Changes to a minibinder against a Lactobacillus intestinalis protein

The target is a maltose acetyltransferase domain-containing protein from Lactobacillus intestinalis, or possibly one domain of it: MDSDLEKMLAGQPHNPASPVLSQMSQLAHRLCRDYSLHTETDKVERDAILDKLFPDHKDGIHVQGPVNVDYGKFTHIGKEFFANFNFTVLDGASVTIGDNVCVGLM

The starting design is a 75-residue minibinder: RRQSVTYEENEDGSVTVTAILRDDDRVRRATVTSPPGAPRRRGSARITVGDLTFPAEDSVQATLALQAAARLFRS

Predicted complex (target, then binder):
């Protein structure tokens, strides 16, 4: 495992520009952009993107979009999660969101 | 490691979270305030970031928890 990835997950100082962390972040940002290119009528495509962006999510996820994350992989989402516009998670530390959570200031 | 999370409602209807995390010789503090009048969807929630748990009672508190955590754990 990359040293900067190990340090990040342990809550220690690390280099976010390391090749491994940069590649993970670039993929997540691309997925976020792809998500914004689909309308809510493109449910199959949007759900597929959410599966890749947040591989550890439970059933019932809804994300209005846009969505912004550092990685996505380190965000763990419980059942029936609802996010309104501009859902943003900086998951340089592991983030666990429980069941039935709503986020959004709109 | 010691932690404190406090939510306060201000006179203008905005909500402020103050999160404090003490570990070893380091104290980290984040204060975030919502816009006034943000809709509040009630519902108990638990958000954990690293070792810090944010108990949230509505959507405003949950959103602020994510924002405060981002400030505390940014490296």
């Amino acid at each position: 495992m990359d040293s900067d990835l190990e340090k990040m997950l342990a809550g220690q100082p690390h280099n976010p520009a390391s090749p491994v962390l940069s590649q993970m972040s670039q993929l997540a940002h691309r997925l976020c952009r792809d998500y914004s290119l689909h309308t809510e009528t493109d449910k199959v495509e949007r759900d597929a993107i959410l599966d890749k962006l947040f591989p550890d999510h439970k059933d019932g996820i809804h994300v209005q979009g846009p969505v912004n994350v550092d990685y996505g992989k380190f965000t763990h989402i419980g059942k029936e999660f609802f996010a309104n516009f501009n859902f943003t998670v900086l998951d340089g530390a592991s983030v666990t969101i429980g069941d039935n959570v709503c986020v959004g200031l709109m | 490691r010691r932690q404190s999370v406090t939510y306060e409602e201000n006179e203008d209807g905005s909500v402020t979270v103050t999160a404090i995390l003490r570990d070893d010789d380091r104290v980290r503090r984040a204060t975030v305030t919502s816009p006034p009048g943000a809709p509040r969807r009630r519902g108990s929630a638990r958000i954990t970031v690293g070792d810090l748990t944010f108990p949230a009672e509505d959507s405003v508190q949950a959103t602020l928890a994510l924002q405060a955590a981002a400030r505390l754990f940014r490296s």

The site consists mainly of strands and loops near the end of the target chain. The starting binder's fourth strand makes backbone hydrogen bonds with target Ser94, Thr96 and Gly98, while its helix lies across target Phe87, Leu90, Ala93, Cys102 and Leu105. All structures and binding outcomes here are computed, not measured.

Each candidate is made from the parent, the best design so far, and compared with it. Changes are always in the binder, and target residues are identified as such.

Q: Strand residue Ile47 grazes target Thr96. On the helix, Gln67 brushes target Leu105 and Phe73 rests on target Ala93. Do I47Y, Q67Y and F73L reduce the binder's predicted affinity?

A: Yes, predicted affinity seems to fall sharply. Tyr47 settles against target Ile97, Val101 and Val103, and Arg74 gains a salt bridge to target Asp70. However, Tyr67 only skims target Asn86 and Thr88, and Leu73 scarcely reaches target Ala93. Losing the ring at 73 may contribute, but the added contacts leave so large a drop poorly explained.

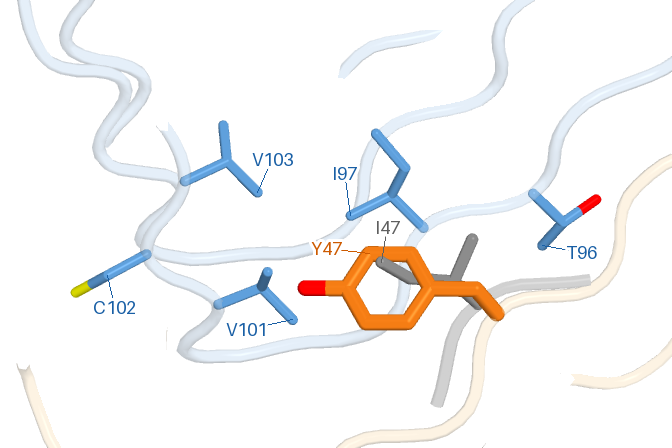
I47Y is shown with the old side chain in gray, the new one in orange, and target residues including Ile97, Val101 and Val103 in blue. In every panel, a dashed line is a polar contact in that particular model; the text goes by what most predictions agree on, which may be fewer bonds.

Q: Helix residue Ala70 sits against target Leu90. Does A70W hurt modelled binding?

A: Yes, it hurts modelled binding. Trp70 still meets target Leu90 but finds no new partner, which suggests that this spot has little use for so bulky a ring.

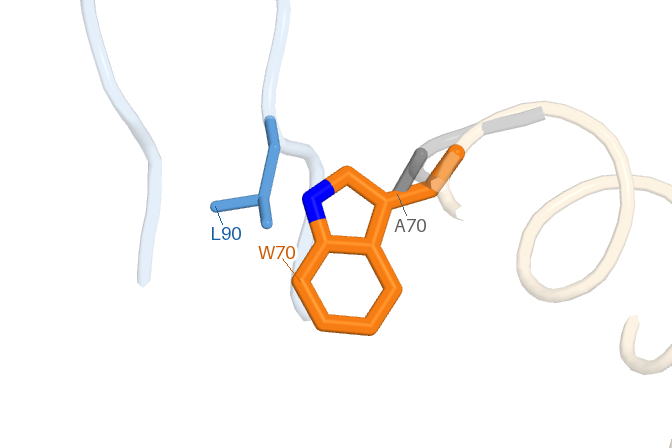
A70W is shown beside target Leu90.

Q: Strand residue Val49 contacts target Val95, loop residue Gly50 pairs with the backbone of target Ser94, and helix residue Ser59 touches target Cys102. Are V49R, G50Q and S59V together neutral for predicted binding?

A: No, they are predicted to be highly detrimental. No reliable bound arrangement emerges, so new contacts cannot be read. Placing a charge against a hydrophobic valine and giving up glycine's backbone freedom are both plausible causes, though neither is tested alone.

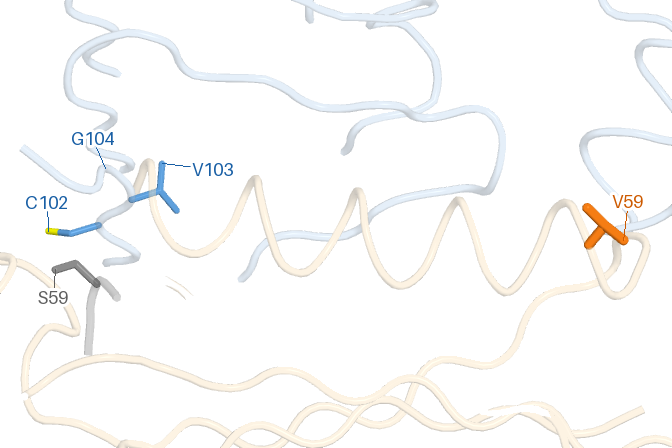
S59V is laid onto the parent's pose beside target Cys102, Val103 and Gly104.

Q: Loop residue Pro39 leans on target Met106. Helix residue Ala62 lightly touches target Val101, Cys102 and Val103, and Arg74, just past the helix, grazes target Leu90. Do P39N, A62R and R74Y leave computed binding intact?

A: No, they severely impair computed binding. Asn39 hydrogen-bonds to the target backbone at Leu105 and Met106, and Arg62 does so at target Cys102. Tyr74 covers target Leu90 and bonds to target Asp70 and Gly92. Meanwhile, Ala45 leaves target Val101 and Arg46 loses its backbone bond to target Gly98. The loosened strand pairing may outweigh all the gains.

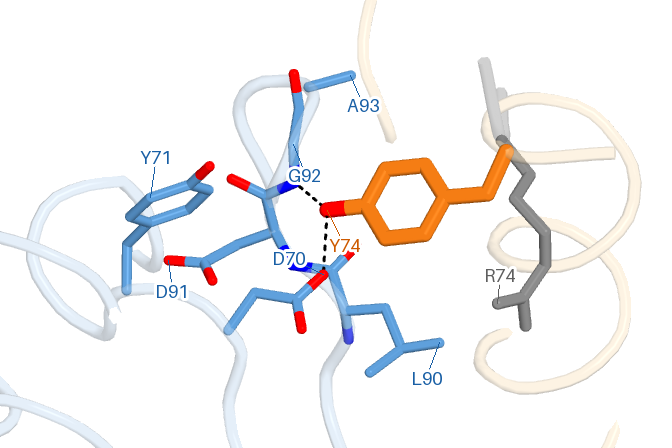
R74Y is shown with target residues including Asp70, Leu90 and Gly92.

Q: Loop residues Ser34 and Pro35 just reach target Leu105, while Val49 lies against target Val95. Do you estimate that S34G, P35D and V49A improve, impair or maintain predicted binding?

A: They likely impair it, according to the prediction. Gly34 and Asp35 make no lasting target contact, and Ala49 only brushes target Ser94 and Val95, although Thr63 picks up target Val103. Thinner hydrophobic packing at 49 is a reasonable explanation, and a more flexible loop could add to it.

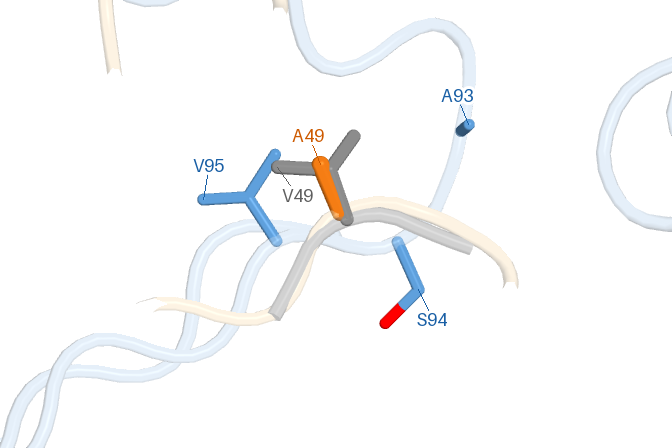
V49A is shown next to target Ala93, Ser94 and Val95.

Q: Loop residue Arg41 rests on target Cys102, strand residue Thr48 pairs with the backbone of target Thr96, and Ala62 skims target Val101 through Val103. Will R41N, T48G and A62D let the modelled binder engage the target more strongly?

A: No, it is expected to engage far less strongly, and it cannot be placed with confidence. Glycine can still make backbone bonds but tends to destabilize strands, and aspartate would bring a charge near the target's valines. Either could contribute, as could shortening residue 41.

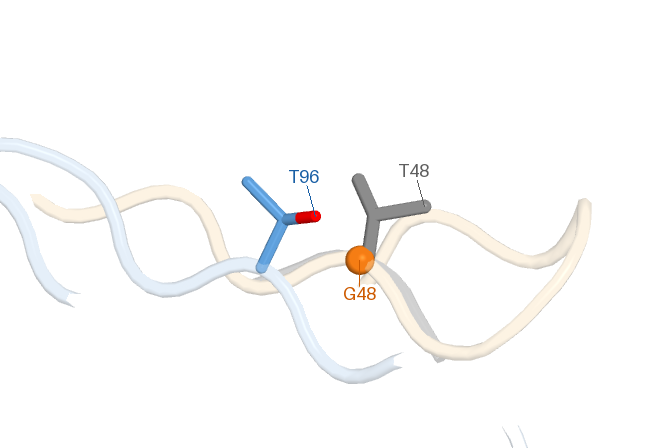
T48G is shown opposite target Thr96.

Q: Helix residue Thr63 hydrogen-bonds to the backbone of target Gly104 and nestles against target Leu105. Does T63S reduce predicted affinity?

A: Yes, predicted affinity seems to decrease. Ser63 keeps the hydrogen bond but loses the packing with target Leu105, and Phe73 also comes away from target Ala93. Serine has threonine's hydroxyl without its methyl group, so lost nonpolar contact is the likely cost in this parent.

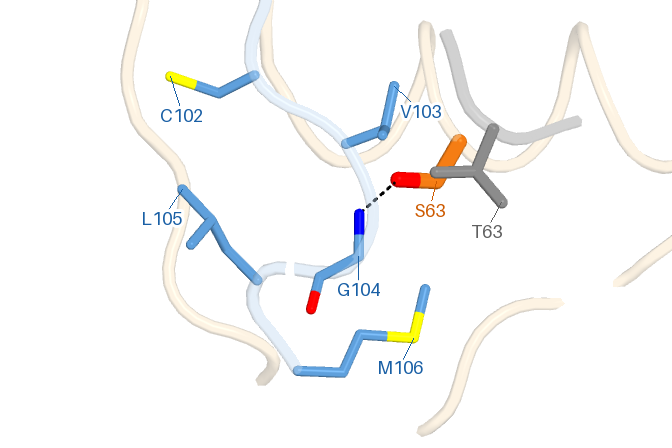
T63S is shown with the target stretch from Cys102 to Met106.

Q: Pro35 grazes target Leu105, Gly50 shares a backbone bond with target Ser94, and Ser59 sits on target Cys102. Do P35V, G50S and S59W hurt computed binding?

A: Yes, they hurt computed binding badly, leaving no trustworthy picture of the complex. Tryptophan may be too large for the space at 59, or position 50 may need glycine. The earlier candidate that altered both positions fares similarly, so their effects cannot be separated.

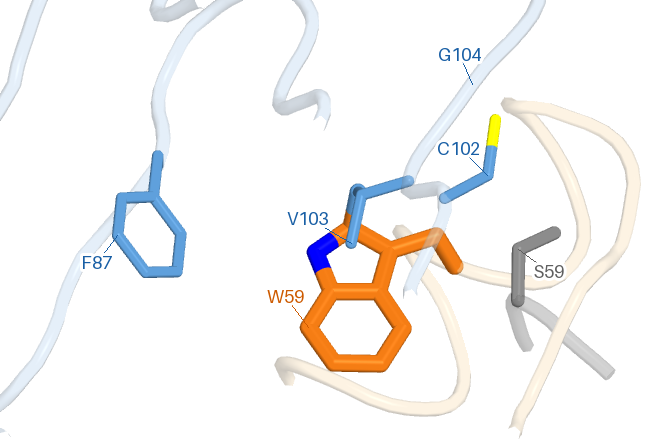
S59W is shown among target Phe87, Cys102, Val103 and Gly104.

Q: Ala62 brushes target Val101 through Val103, Thr63 bonds to target Gly104 and touches target Leu105, and Arg74 just reaches target Leu90. Are A62K, T63V and R74M neutral as far as modelled binding goes?

A: No, they are strongly detrimental in the model, and the binder's position becomes uncertain. Valine resembles threonine in shape but lacks its hydrogen-bonding hydroxyl, while lysine brings length and charge to a mostly nonpolar patch. Both are possible reasons.

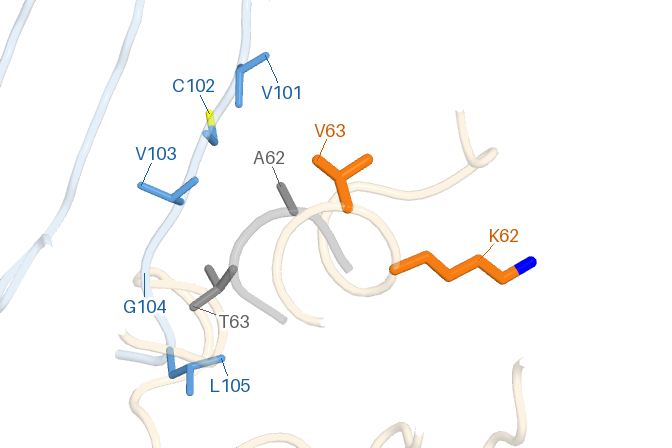
T63V and A62K are laid onto the parent's pose along target Val101 to Leu105.

Q: Ala38 in a loop contacts target Leu105, Ala45 in the fourth strand contacts target Val101, and Ala70 in the helix contacts target Leu90. Do A38V, A45G and A70T leave predicted binding intact?

A: Yes, and they improve predicted binding, so this candidate becomes the parent. Val38 and Thr70 keep the same partners with slightly larger side chains. Gly45 only skims target Asp99 and Val101, but Ser44 gains a backbone bond with target Asn100, and Ile47 now fits against target Ile97 and Val101. Glycine may let the strand seat more closely, though no single change can be credited.

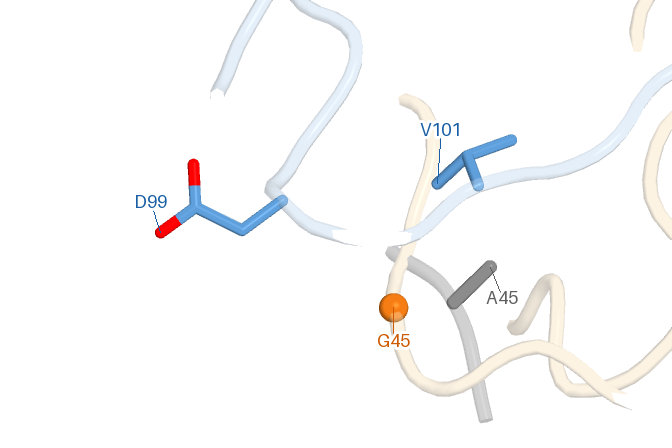
A45G is shown near target Asp99 and Val101.

Q: Loop residue Glu11 has no persistent contact with the target. Would you estimate that E11D improves, impairs or maintains computed binding?

A: It likely maintains computed binding, and the parent stays. Asp11 makes no persistent contact either. Keeping the charge while shortening a side chain outside the interface probably disturbs little.

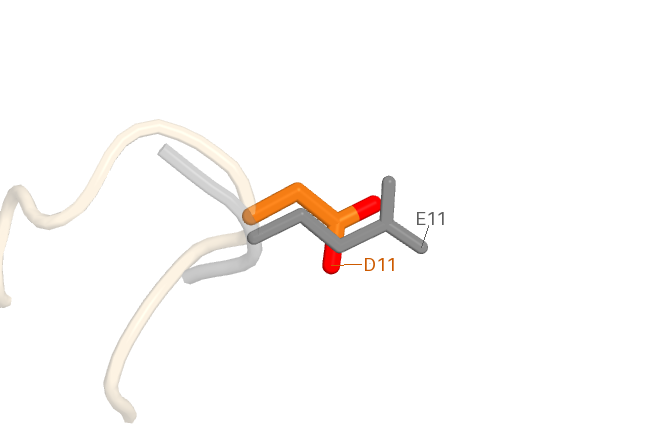
E11D is shown with no target residue close enough to draw.

Q: Val32 in the third strand and Ala69 in the helix have no regular target partner. In this parent, Thr63 bonds to target Gly104 without packing against target Leu105. Will V32A, T63S and A69L let the modelled binder engage more strongly?

A: No, it is predicted to engage about as strongly, and the changes are not kept. Ala32 and Leu69 stay off the target, while Ser63 holds the hydrogen bond and, along with Val60, meets target Leu105. Leu66 trades target Phe87 for target Ile97, and Ile47 and Ala62 lose packing with target Val101 and Val103, respectively. Gains and losses may cancel, and serine's cost at 63 appears to depend on its surroundings.

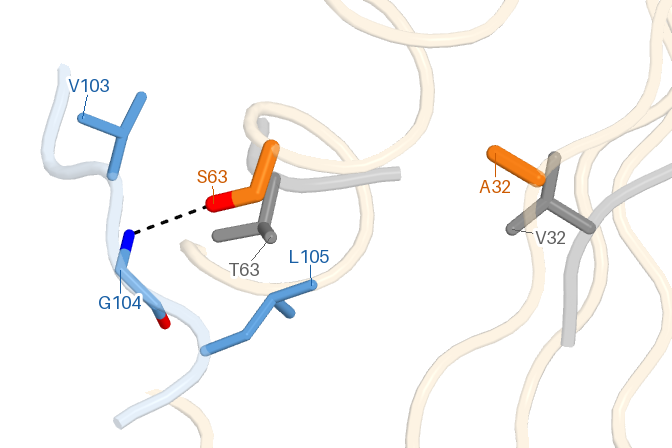
T63S and V32A are shown with target Val103, Gly104 and Leu105.

Q: Ala56 in the fifth strand rests on target Val101, loop residue Asp58 grazes target Cys102, and helix residue Leu66 lies against target Phe87 and Val103. Do A56V, D58P and L66V reduce expected affinity?

A: Yes, expected affinity seems to drop steeply, and no dependable bound structure is found. Valine is shorter than leucine and less suited to a helix, and proline could distort the loop leading into that helix. Without contacts to inspect, these remain guesses.

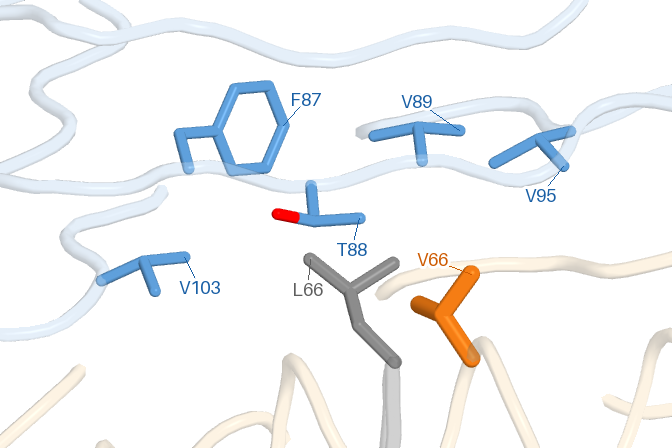
L66V is shown with target residues including Phe87, Val89, Val95 and Val103.

Q: Gln3 lies in the first strand and makes no sustained target contact. Does Q3R hurt predicted binding?

A: No, it helps predicted binding and is carried into the new parent. Arg3 makes no sustained target contact either, so the contacts do not explain the gain.

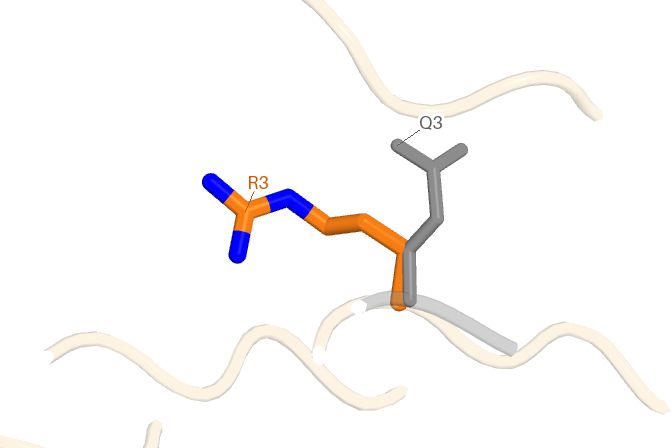
Q3R is shown without any target residue in drawing range.

Q: Gly45 skims target Asp99 and Val101, Gln67 brushes target Met106, and Thr70 sits against target Leu90. Are G45A, Q67E and T70A neutral for computed binding?

A: No, the computed effect is highly detrimental. Ala45 presses on target Val101 again, Ala70 keeps target Leu90, and Glu67 has no stable partner. Ser44 loses its bond to target Asn100, and Ile47 loses its packing with target Ile97 and Val101. These contacts arrive and depart with Gly45 and Thr70, suggesting that one or both help seat the strand, although the new charge at 67 may also matter.

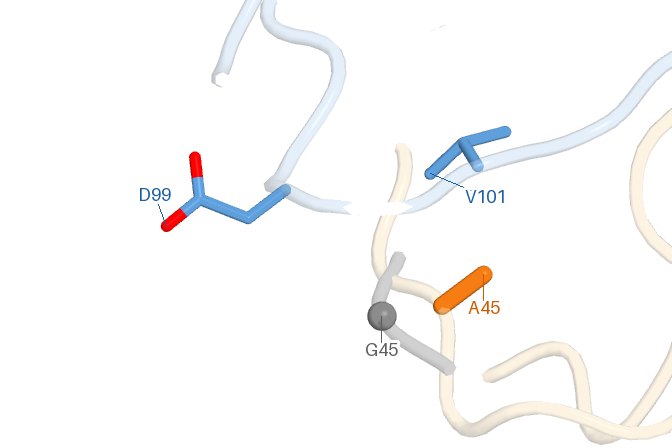
G45A is shown near target Asp99 and Val101.

Q: Thr53 and Pro55 in the fifth strand make no lasting target contact, while Phe73 rests on target Ala93. Do T53E, P55T and F73Y leave modelled binding intact?

A: Yes, and modelled binding improves, making this candidate the parent. Tyr73 stays on target Ala93, Glu53 and Thr55 remain off the target, and Ser59 gains target Val103. The Ser44 bond to target Asn100 disappears, as does the packing of Ile47 with target Ile97 and of Ala56 with target Val101, so those contacts seem dispensable. Replacing a strand proline with threonine might steady the fold, but the contacts offer no clear cause.

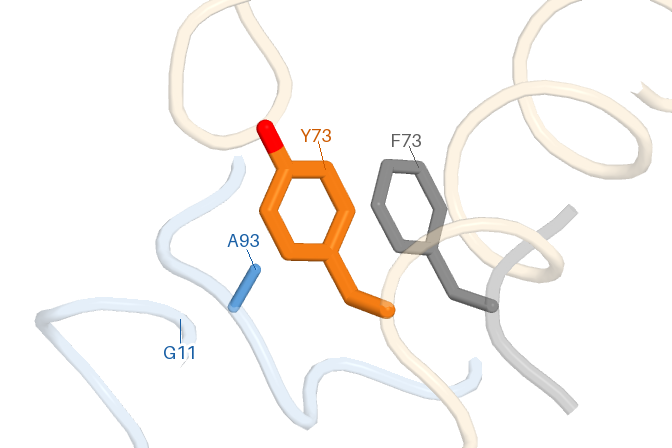
F73Y is shown beside target Gly11 and Ala93.

Q: Loop residue Arg42 grazes target Cys102, and Ala62 skims target Val101 through Val103. Leu66 now only lightly touches target Phe87, Val95, Ile97 and Val103. Do you estimate that R42M, A62F and L66F improve, impair or maintain predicted binding?

A: They likely impair predicted binding, and by a wide margin. Met42 still only grazes target Cys102, but Phe62 meets target Val101, Phe66 contacts target Phe87, Val89 and Val95, and Ile47 regains target Ile97. The richer packing does not account for the loss. Perhaps the bulky rings strain the fit of the helix.

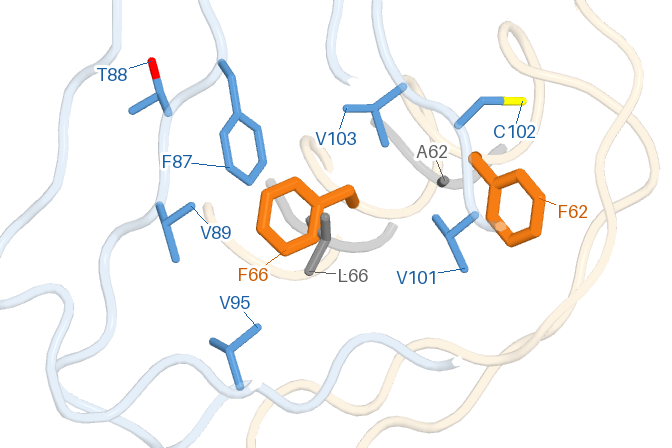
L66F and A62F are shown with target residues including Phe87, Val89, Val95 and Val101.

Q: Arg41 lies along target Phe82 and Cys102, Ile47 contacts target Val101, and Thr70 contacts target Leu90. Will R41L, I47E and T70A let the modelled binder engage more strongly?

A: No, it is expected to engage far less strongly. Leu41 and Ala70 hardly reach the old partners, and Glu47 only brushes target Thr96, Ile97 and Val101. Shorter side chains at 41 and 70, together with a charge facing hydrophobic residues, probably loosen the interface in several places.

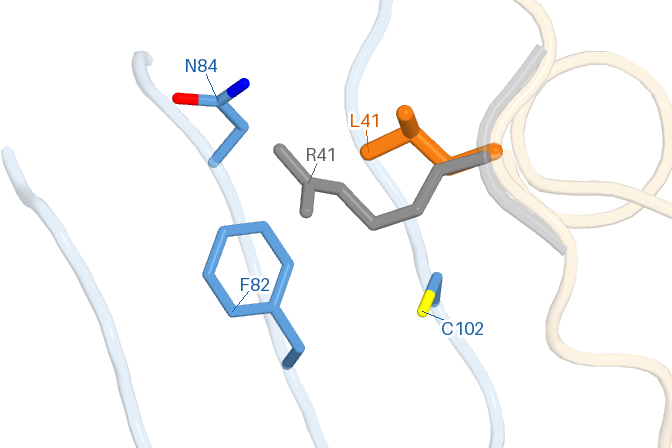
R41L is shown with target Phe82, Asn84 and Cys102.

Q: In this parent, Arg74 rests against target Leu90. Does R74Y alone reduce predicted affinity?

A: Yes, predicted affinity seems to decrease. Tyr74 also rests against target Leu90, so the contacts leave the difference unexplained. Arginine's charge or flexibility may suit this spot near target Asp70, which would fit the poor showing of the earlier candidates carrying tyrosine or methionine here.

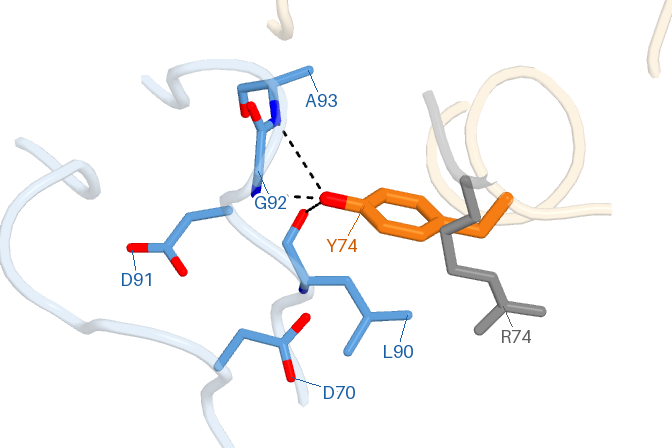
R74Y is shown with target Asp70 and the target stretch from Leu90 to Ala93.

The best design overall carries Q3R, A38V, A45G, T53E, P55T, A70T and F73Y. It has a confidently modelled interface and is predicted to bind far better than the start. Its sequence is: RRRSVTYEENEDGSVTVTAILRDDDRVRRATVTSPPGVPRRRGSGRITVGDLEFTAEDSVQATLALQAATRLYRS

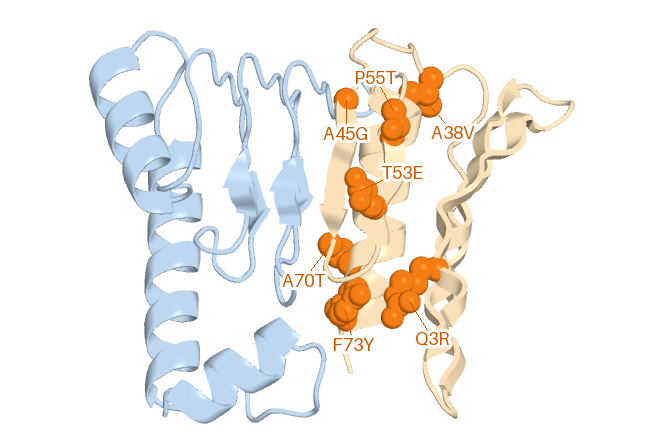
The whole final complex is shown with the target in pale blue, the binder in pale orange, and the side chains that differ from the start as orange spheres.

Against this target, the predictions favor a binder strand whose backbone pairs through Arg46, Thr48 and the adjoining Gly50 with target Gly98, Thr96 and Ser94. Medium-sized hydrophobic side chains, Ile47 and Val49, support it against target Val101 and Val95. In the nearby loop, nonpolar Val38 and Pro39 cover target Leu105 and Met106, and the long Arg41 reaches target Phe82 and Cys102.

Along the helix, the predictions favor small residues at 59 and 62, a hydroxyl at 63 for target Gly104, with threonine the safer choice, and leucine at 66. Farther on, they favor a modest side chain at 70 and arginine at 74 against target Leu90, with an aromatic ring at 73 over target Ala93. Val38, Gly45, Glu53, Thr55, Thr70 and Tyr73 are supported only as members of groups, whereas Arg3 helps predicted binding on its own for reasons unknown.

The predictions argue most directly against tryptophan at 70 and tyrosine at 74. With less certainty, because the changes come in combinations, they also disfavor charges at 47, 49 or 62, bulky rings at 59, 62 or 66, trimming Val49, and replacing Gly50. Extra contacts alone are a poor guide to predicted binding, especially when they come at the expense of the central strand pairing.